Student: The target is gamma-glutamylcyclotransferase from Oceanidesulfovibrio, perhaps one domain of it, with this sequence: MSHHPSSNESALRVFVYGTLKHGYGNHFRLCLEYLQRIPGLVRGRVVDRPEGFPTLFVPMTDILAAGTPDMHADCRLTDTPAFQEVPAGNPADVHCPPPPAPWRYVAGEIYTFGDGTRRLRELDMLEDFIPNEPSMYCRVVLRVHTSQGTLPCWAYISPHSARFEAEHAGSP
The binder is a nanobody, numbered straight along its chain like the target, and the starting reference is: QVQLQESGGGLVQAGGSLRLSCVASGRDISKYIYVWFRQAPGKERKFVAAIYRTIIIYAESVKGRFTISRDNAKNTVHLQMNSLKPEDTAVYYCHSVRPRSFVSYWGKGTQVTVSS

The two are predicted to dock like this:
């Protein structure tokens, strides 16, 4: 028996961090219909904005791809073979070294959805991301560390990670 | 604080049309997502359509029959319902959600009844 979506559609994985990981179900029925939800870690820094929203910054080298207007292609993108590399070590292991400053491990959850194209459009709306327009956040693919290895997932992050990295180089 | 008031519901024959309106008032109302939900008797509330900036989403059951639109000058969201069927009978609710936050508001609903 296949565990994949229909032949026309890939499963959509999204990494959700901070207070966002608990709020989706109250506003759209979308989050209540996920297929799986598991813990994950990324390298980054979360900064609370004055508006009360968390914002994630990540190392530029951790960004594998950026979101486009083509939702079907974006849904399939996390299945790209090159993204399936498994890094060494488990970040939760006490023997795994911390990431280099200014980065830390950021905890969140991976949501897996069926009907990925519709779900991705709905999530872009909720996260205020519009491809090719100025917005507070961008959508990128990150490798997310889990207890069983890494998964490439979409995530909504600050568009200013390069600036953050330059301004905070070496700061703990 | 956002308040939402729906209007335009009523009784209509199958094949007919209705236009629902949702008037929003309060702070930052231009920054919200606006959503129509409907609830048939004894059923859970179901998504119908949403509008935010340039993005519009429809439930599959209403595509091609319903059109959501927004008049920012009047702070009003409309749902034009054409080719109505008895299964469209429900209370229709306007709902607003601020992106990235979980601040949301519901209207009181407006009854739509489609007779066969």
């Amino acid at each position: 028996m296949s565990h994949h979506p229909s032949s026309n559609e890939s499963a959509l994985r999204v990494f959700v961090y901070g207070t966002l990981k608990h709020g989706y179900g109250n506003h759209f029925r979308l989050c209540l219909e996920y297929l799986q939800r598991i813990p994950g870690l990324v390298r980054g820094r979360v900064v609370d904005r004055p508006e009360g929203f968390p914002t994630l910054f990540v190392p530029m080298t951790d960004i594998l791809a950026a979101g486009t207007p083509d939702m079907h292609a974006d849904c399939r993108l996390t299945d790209t073979p090159a993204f399936q590399e498994v890094p060494a070590g488990n970040p939760a292991d006490v023997h795994c070294p911390p990431p280099p400053a200014p980065w830390r491990y950021v905890a969140g959850e991976i949501y897996t959805f069926g009907d990925g194209t519709r779900r991705l459009r709905e999530l872009d709306m909720l996260e205020d991301f519009i491809p090719n327009e100025p917005s507070m956040y961008c959508r990128v693919v990150l490798r997310v560390h889990t207890s069983q290895g890494t998964l490439p997932c979409w995530a909504y992050i600050s568009p200013h990670s390069a600036r953050f990295e330059a301004e905070h180089a070496g700061s703990p | 604080q956002v308040q939402l008031q729906e209007s335009g519901g009523g009784l209509v024959q199958a094949g007919g049309s209705l236009r629902l309106s949702c008037v929003a008032s309060g702070r930052d109302i231009s920054k919200y997502i606006y959503v129509w939900f409907r609830q048939a008797p004894g059923k859970e509330r179901k998504f119908v359509a949403a509008i935010y900036r340039t993005i519009i989403i429809y439930a599959e059951s209403v595509k091609g029959r319903f059109t959501i639109s927004r008049d920012n000058a009047k702070n009003t969201v409309h749902l034009q319902m054409n080719s109505l069927k008895p299964e469209d009978t429900a209370v229709y609710y306007c709902h607003s959600v601020r992106p990235r936050s979980f601040v949301s508001y519901w209207g009181k609903g407006t009854q739509v009844t489609v007779s066969s």

Tutor: Structures and outcomes alike are computed: a structure prediction model decides what counts as better or worse, and no assay has measured any of it.

Student: The first candidate is Y52N/R53G/I55S/F102H. In CDR2 of the reference, Tyr52 packs against the target's Met125 and Asp128 and hydrogen-bonds to Asp128. Arg53 forms salt bridges with the target's Asp128 and Glu133 and packs on Ile130, while Ile55 lies on Arg121 and Met125. In CDR3, Phe102 packs on the target's Leu20, Gly23, Tyr24 and His27. What is the predicted effect on complex formation?

Tutor: Complex formation is predicted to be disfavoured, so the reference stays. The model gives no pose reliable enough to show new contacts. Three of the four substitutions shrink a side chain, and R53G also removes a charge that faces two acids, so lost packing and pairing are a likely cause. The four can't be separated.

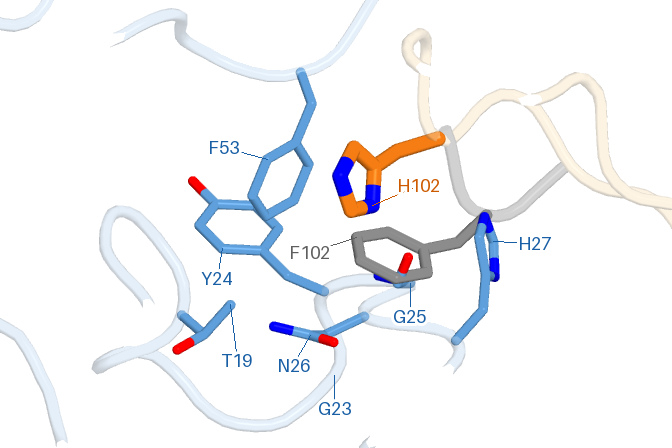
Close-up of F102H, with the old side chain in gray, the new one in orange and target residues including Gly23, Tyr24, His27 and Phe53 in blue. In every panel, a dashed line is a polar contact in that particular model; some don't hold up in repeat predictions, and the text doesn't count them.

Student: Next is R53Y/I55V, starting from the same Arg53 salt bridges to Asp128 and Glu133 and the same Ile55 packing on Arg121 and Met125. True or false: this variant is predicted to bind the target less tightly than the reference does.

Tutor: True, the prediction is weaker binding, and the reference is unchanged. Again there is no dependable pose to read. I55V is a mild trim, whereas R53Y gives up a positive charge beside two acidic target residues. That loss may matter more, but the pair doesn't prove it.

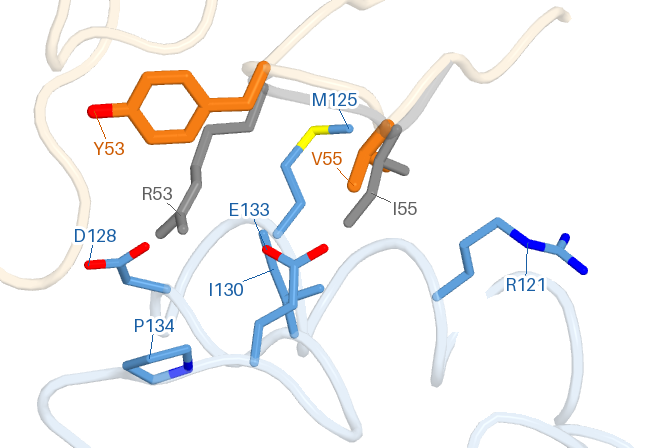
Close-up of I55V and R53Y, laid onto the reference's pose, with the target's Arg121, Met125, Asp128, Ile130, Glu133 and Pro134.

Student: Now A50L/Y52L/V97R/F102L. Ala50 in CDR2 packs on the target's Met125, and Val97 in CDR3 packs on its His27. Tyr52 and Phe102 have the contacts already described. If all four go in, is the complex expected to be more or less stable?

Tutor: Less stable, by the prediction, so none is kept. The new contacts can't be read with confidence. Y52L and F102L both remove aromatic rings, and Y52L also loses the polar group that can bond to Asp128. Those are plausible costs, though A50L and V97R may contribute.

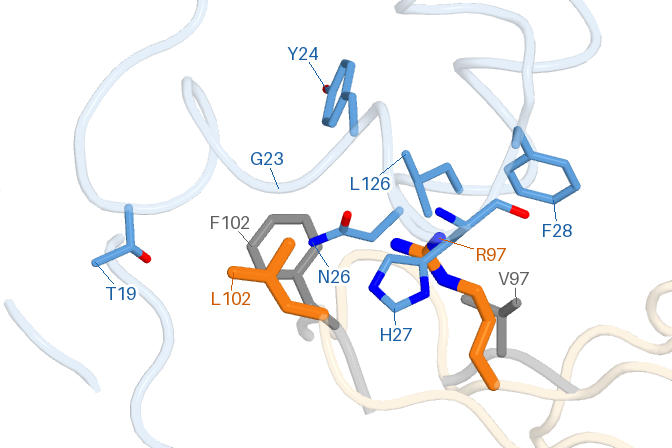
Close-up of F102L and V97R, laid onto the reference's pose, with target residues including Tyr24, His27, Phe28 and Leu126.

Student: Then a single substitution in CDR3, R100N. Arg100 has a salt bridge with the target's Glu127, packs on Phe53, Glu127 and Tyr137, and hydrogen-bonds to Tyr17 and to the backbone of Pro54. Its own backbone also pairs with that of Leu126. Is R100N likely to hurt the interaction?

Tutor: Yes, it is predicted to hurt, and Arg100 stays. The variant's pose is too uncertain to describe. Asn is shorter and uncharged, so it can't form the salt bridge with Glu127, which is the likeliest reason.

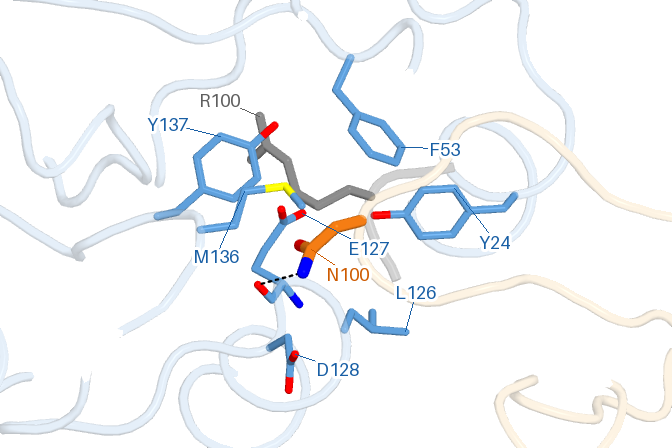
Close-up of R100N with the target's Tyr24, Phe53, Leu126, Glu127, Asp128, Met136 and Tyr137.

Student: Should Y52S/R53T/I55N/F102W go into the affinity-maturation round? It replaces the same three CDR2 contacts, plus Phe102 on Leu20, Gly23, Tyr24 and His27.

Tutor: No; it is predicted to undermine binding, and the reference holds. No trustworthy contacts emerge for the new side chains. The CDR2 changes swap a ring, a charge and a greasy side chain for small polar ones, which probably weakens that surface. F102W keeps an aromatic, but its own effect is hidden in the mix.

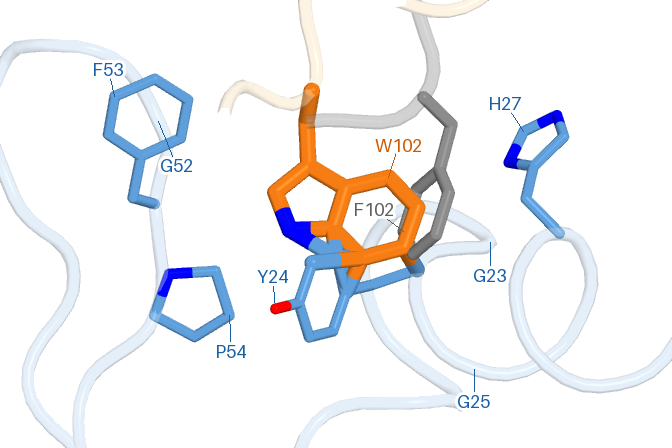
Close-up of F102W with target residues including Gly23, Tyr24, His27, Phe53 and Pro54.

Student: Y52F is a narrower test. Tyr52 packs on Met125 and Asp128 and hydrogen-bonds to Asp128; Phe keeps the ring but drops the hydroxyl. What is predicted for complex formation?

Tutor: It is predicted to be disfavoured, so Tyr52 remains. The model can't place the variant confidently. Since the hydroxyl is the only thing removed, losing the hydrogen bond to Asp128 is the natural inference.

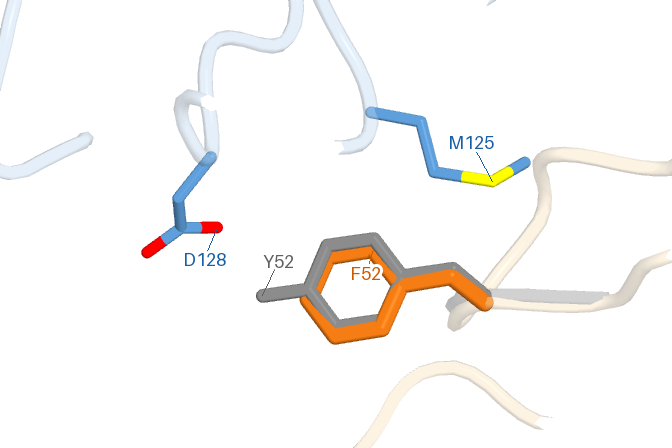
Close-up of Y52F, laid onto the reference's pose, with the target's Met125 and Asp128.

Student: What about Y52R at the same spot? True or false: it is predicted to bind less tightly than the reference, even with a positive charge near Asp128.

Tutor: True, weaker binding is predicted, and Tyr52 stays. There is no firm pose to show where Arg goes. Opposite charge alone apparently doesn't replace a side chain that offers both an aromatic ring and a polar group.

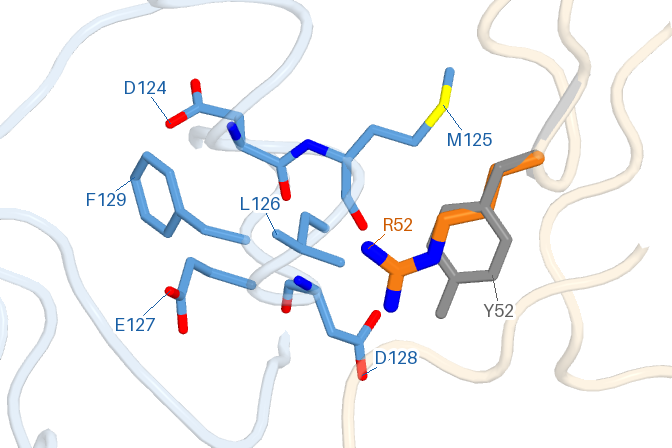
Close-up of Y52R, laid onto the reference's pose, with the target's Asp124, Met125, Leu126, Glu127, Asp128 and Phe129.

Student: If R53Y/F102Q goes in, replacing the salt-bridging Arg53 and the ring of Phe102 near Tyr24 and His27, should the complex be more or less stable?

Tutor: Less stable, according to the model, and both residues are retained. It offers no confident contacts for either newcomer. R53Y loses charge and F102Q loses an aromatic, hydrophobic surface; either could be responsible, or both.

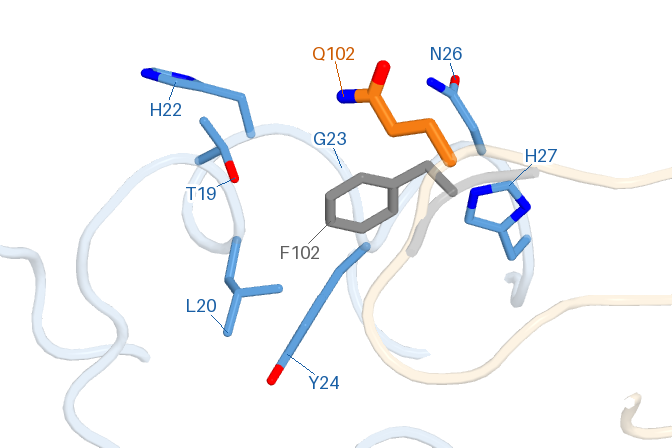
Close-up of F102Q, laid onto the reference's pose, with target residues including Leu20, His22, Gly23, Tyr24 and His27.

Student: The next candidate is T54S/R100K. Thr54 in CDR2 makes only slight contact with the target's Ile130 and Glu133, while Arg100 has its salt bridge, packing and hydrogen bonds. Is this likely to hurt?

Tutor: No, it is predicted to help, so Ser54 and Lys100 join the reference. Lys100 keeps the salt bridge with Glu127, the packing on Phe53, Glu127 and Tyr137, and the backbone pairing with Leu126. It loses the bonds to Tyr17 and Pro54, and contacts of Ser101 with Phe53 and Phe102 with Leu20 also go. Ser54 still only grazes Ile130 and Glu133. Retained charge fits the result, but the contacts don't explain the gain.

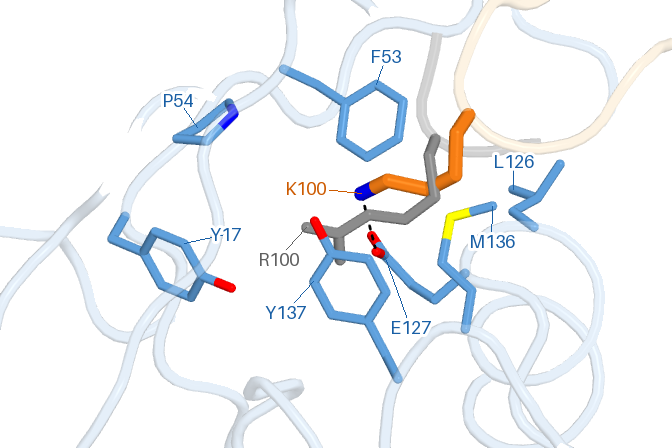
Close-up of R100K with the target's Tyr17, Phe53, Pro54, Leu126, Glu127, Met136 and Tyr137.

Student: With that reference, should Y52G go into the affinity-maturation round? Tyr52 still packs on Met125 and Asp128 and hydrogen-bonds to Asp128.

Tutor: No; binding is predicted to be strongly undermined, and Tyr52 stays. The new pose is unreliable. Gly has no side chain to supply either the packing or the hydrogen bond, so a large loss is unsurprising.

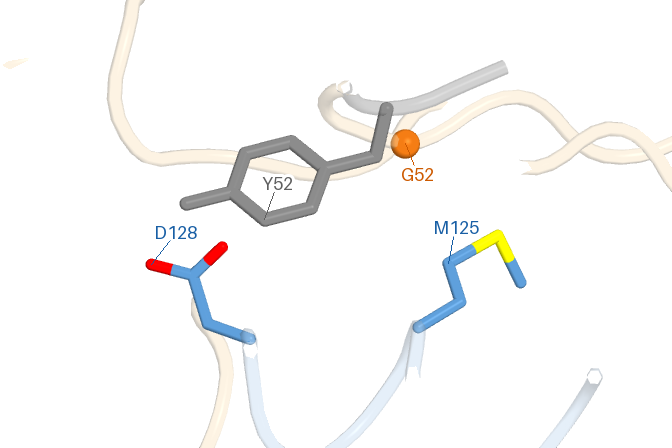
Close-up of Y52G with the target's Met125 and Asp128.

Student: I56Q/S104F looks at the margins. Ile56 in CDR2 just brushes the target's Arg121, and Ser104 in CDR3 has no steady target contact. What is predicted for complex formation?

Tutor: It is predicted to be strongly disfavoured, and neither substitution is kept. The original contacts are too sparse to explain so large a drop, and the variant's pose isn't clear enough to help. Which substitution does the damage is unknown.

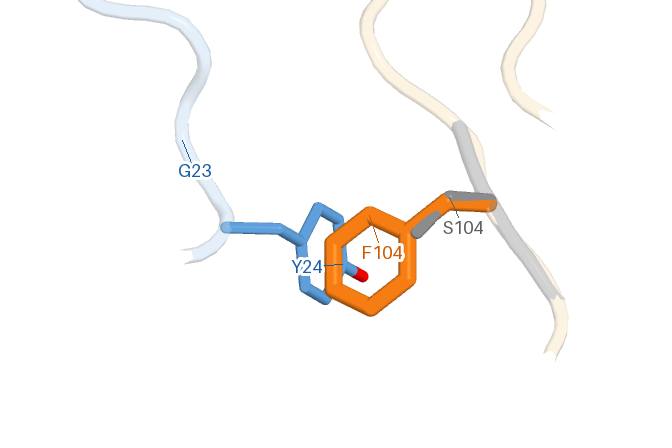
Close-up of S104F, laid onto the reference's pose, with the target's Gly23 and Tyr24.

Student: Consider S54V/I56P/K100E/F102L. Ser54 and Ile56 touch the target lightly, Lys100 salt-bridges Glu127, and Phe102 now packs on the target's His22 and Leu126. True or false: the variant is predicted to bind less tightly.

Tutor: True, and by a wide margin in the prediction, so the reference is untouched. No new contacts can be trusted. K100E puts a negative charge where a positive one met Glu127, so repulsion is a reasonable suspicion, though three other substitutions came with it.

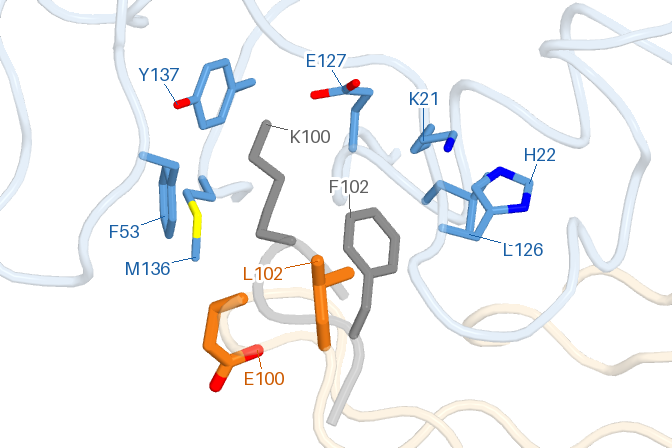
Close-up of K100E and F102L, laid onto the reference's pose, with target residues including His22, Phe53, Leu126, Glu127 and Tyr137.

Student: Next, Y52S/S54T/V97I/F102Y. Tyr52 has its Met125 and Asp128 contacts, Ser54 grazes Ile130 and Glu133, Val97 lightly touches His27, and Phe102 packs on His22 and Leu126. Is the complex expected to be more or less stable?

Tutor: Less stable, by the prediction, so all four are dropped. This time contacts are visible. Ser52 keeps only Met125, and Thr54 only a light touch on Ile130. Ile97 packs on Phe28, and Tyr102 packs on Leu20, Tyr24 and Leu126 and hydrogen-bonds to Glu127. Pro99 gains Asp128. However, Arg53 loses its salt bridge with Glu133 and its bond to the backbone of Pro134, and Ile55 loses Ile130. The weakened CDR2 contacts probably outweigh the CDR3 gains.

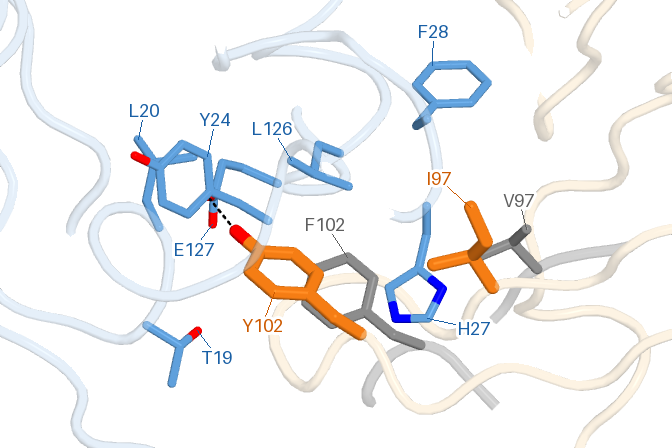
Close-up of F102Y and V97I with target residues including Leu20, Tyr24, His27, Phe28, Leu126 and Glu127.

Student: V97I alone, then. Val97 only lightly touches the target's His27. Is the substitution likely to hurt the interaction?

Tutor: No, it is predicted to help, and Ile97 enters the reference. Ile97 now packs properly on His27, Phe102 also packs on His27, and Ala50 gains Phe28. One extra carbon of hydrophobic bulk likely fills this spot better.

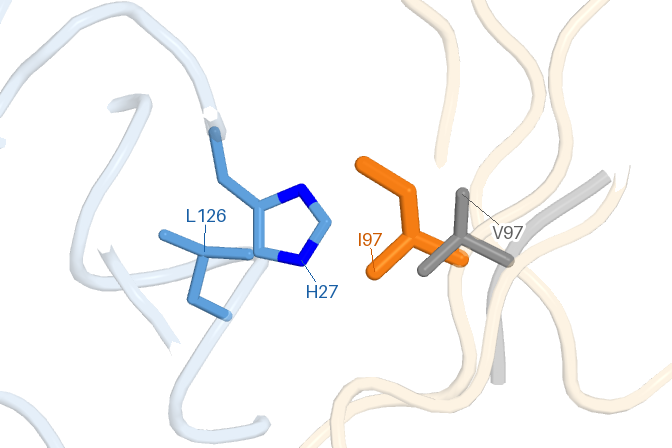
Close-up of V97I with the target's His27 and Leu126.

Student: Should S54E/K100M/S101G/F102T go into the affinity-maturation round? In the current reference Ser54 hydrogen-bonds to Glu133, and Ser101 barely meets Phe53. Lys100 salt-bridges Glu127 and hydrogen-bonds to Tyr137. Phe102 packs on Thr19, Gly23, Tyr24, His27 and Leu126.

Tutor: No; binding is predicted to suffer badly, and the reference stands. The model finds no pose worth interpreting. S54E sets an acid near Glu133 and K100M drops the charge facing Glu127, so poorer electrostatics are likely, but the shares can't be assigned.

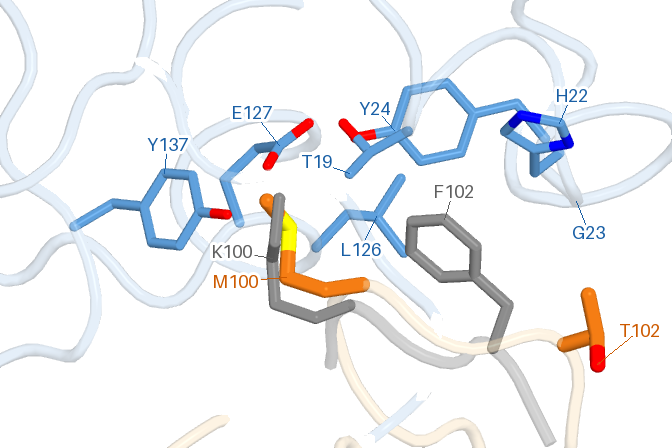
Close-up of K100M and F102T, laid onto the reference's pose, with target residues including Gly23, Tyr24, Leu126, Glu127 and Tyr137.

Student: F102Y on its own adds just a hydroxyl to that same Phe102. What is predicted for complex formation?

Tutor: It is predicted to be disfavoured, so Phe102 stays. Tyr102 gains a hydrogen bond to Glu127 and packs on Thr19, Leu20, Gly23 and Leu126, but it gives up Tyr24 and His27. Ala50 also loses Phe28, and Ile55 loses Asp124. The new polar contact apparently doesn't repay the lost packing.

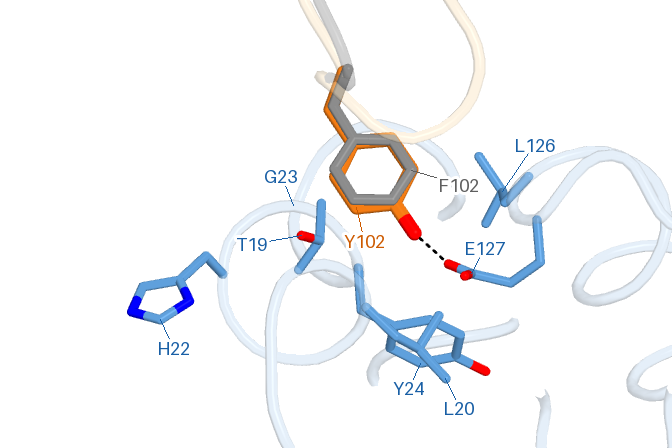
Close-up of F102Y with target residues including Thr19, Leu20, Gly23, Tyr24, Leu126 and Glu127.

Student: Now D28G/I29V/I55L/R98L. Asp28 and Ile29 in CDR1 and Arg98 in CDR3 have no steady target contact, while Ile55 packs on the target's Arg121, Asp124, Met125 and Ile130. True or false: it is predicted to bind less tightly than the reference.

Tutor: False; tighter binding is predicted, and all four are carried forward. Leu55 keeps Asp124, Met125 and Ile130 but loses Arg121, and the other three still have no steady contact. Leu55 preserves the hydrophobic character, yet the contacts don't explain the improvement or say which substitution earns it.

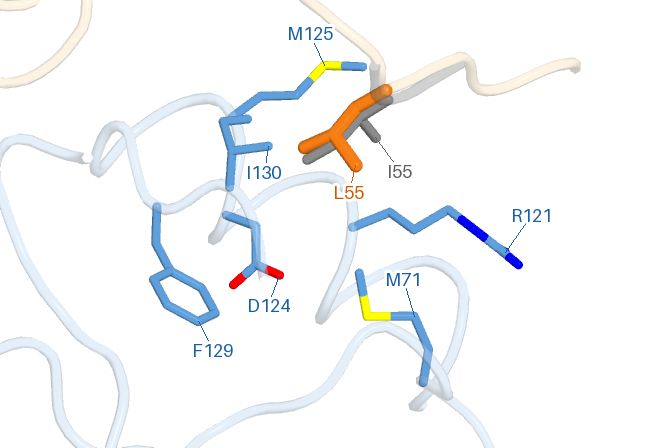
Close-up of I55L with the target's Met71, Arg121, Asp124, Met125, Phe129 and Ile130.

Student: Finally, A50P/F102Y. Ala50 packs on the target's Phe28 and Met125. Phe102 packs on Gly23, Tyr24, His27 and Leu126, and its backbone hydrogen-bonds to His27. Would the complex be more or less stable?

Tutor: Much less stable, the model predicts, so neither is kept. Pro50 retains Phe28 and Met125, and Val35 gains Phe28. Tyr102 hydrogen-bonds to Glu127 but keeps only Tyr24 and Leu126 of its packing, and the backbone bond to His27 is gone. Lost contacts around His27 probably contribute, though they don't clearly account for so large a drop.

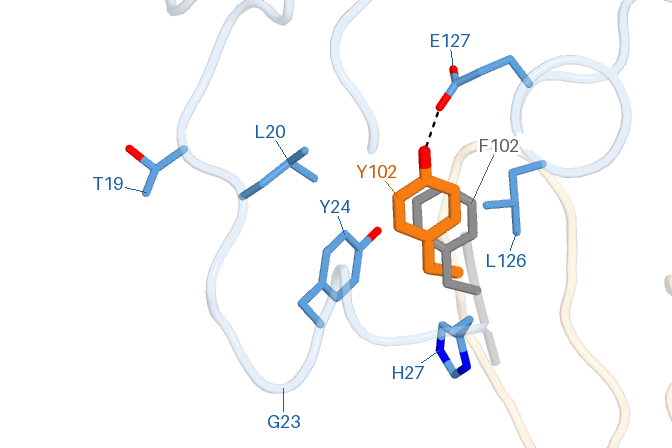
Close-up of F102Y, from the A50P/F102Y candidate, with target residues including Gly23, Tyr24, His27, Leu126 and Glu127.

Student: Which design is the overall best?

Tutor: The last reference, carrying D28G/I29V/T54S/I55L/V97I/R98L/R100K. It is predicted to be far better than the start, with moderate confidence in its interface. Its sequence is: QVQLQESGGGLVQAGGSLRLSCVASGRGVSKYIYVWFRQAPGKERKFVAAIYRSLIIYAESVKGRFTISRDNAKNTVHLQMNSLKPEDTAVYYCHSILPKSFVSYWGKGTQVTVSS

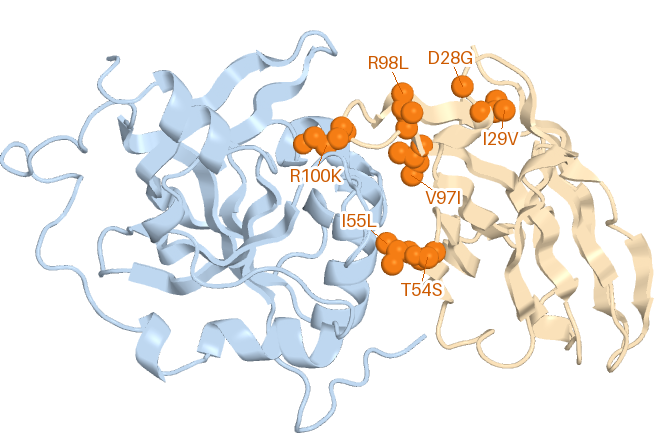
The whole final complex, with the target in pale blue, the binder in pale orange and the side chains that differ from the start as orange spheres.

Student: So what does this target want from a binder?

Tutor: The predictions favor Tyr at position 52 most clearly. Phe, Arg and Gly each fail there alone, so the site seems to want a ring and a polar group together, against Met125 and Asp128. Position 100 wants a positive charge facing Glu127: Asn alone is worse, Lys is tolerated in an improved pair, and Glu and Met appear only in candidates that fail badly. Position 102 favors Phe, packed near Tyr24, His27 and Leu126. Tyr alone is worse there despite its new hydrogen bond, while the other replacements fail only in company.

Position 97 suits a hydrophobic side chain, with Ile predicted better than Val against His27. Arg53 is best kept for the target's Asp128 and Glu133, and position 55 best kept hydrophobic, with Leu acceptable; both lessons rest on combined substitutions. A small Ser at 54 also sits in the best design, where it hydrogen-bonds to Glu133, but it is never tested alone. What to avoid, then, is acidic side chains facing Glu127 or Glu133, small or purely greasy replacements for Tyr52, and trading the packing of Phe102 for one polar contact. Positions with little contact still need care, because I56Q/S104F is predicted to be costly for reasons the contacts don't reveal.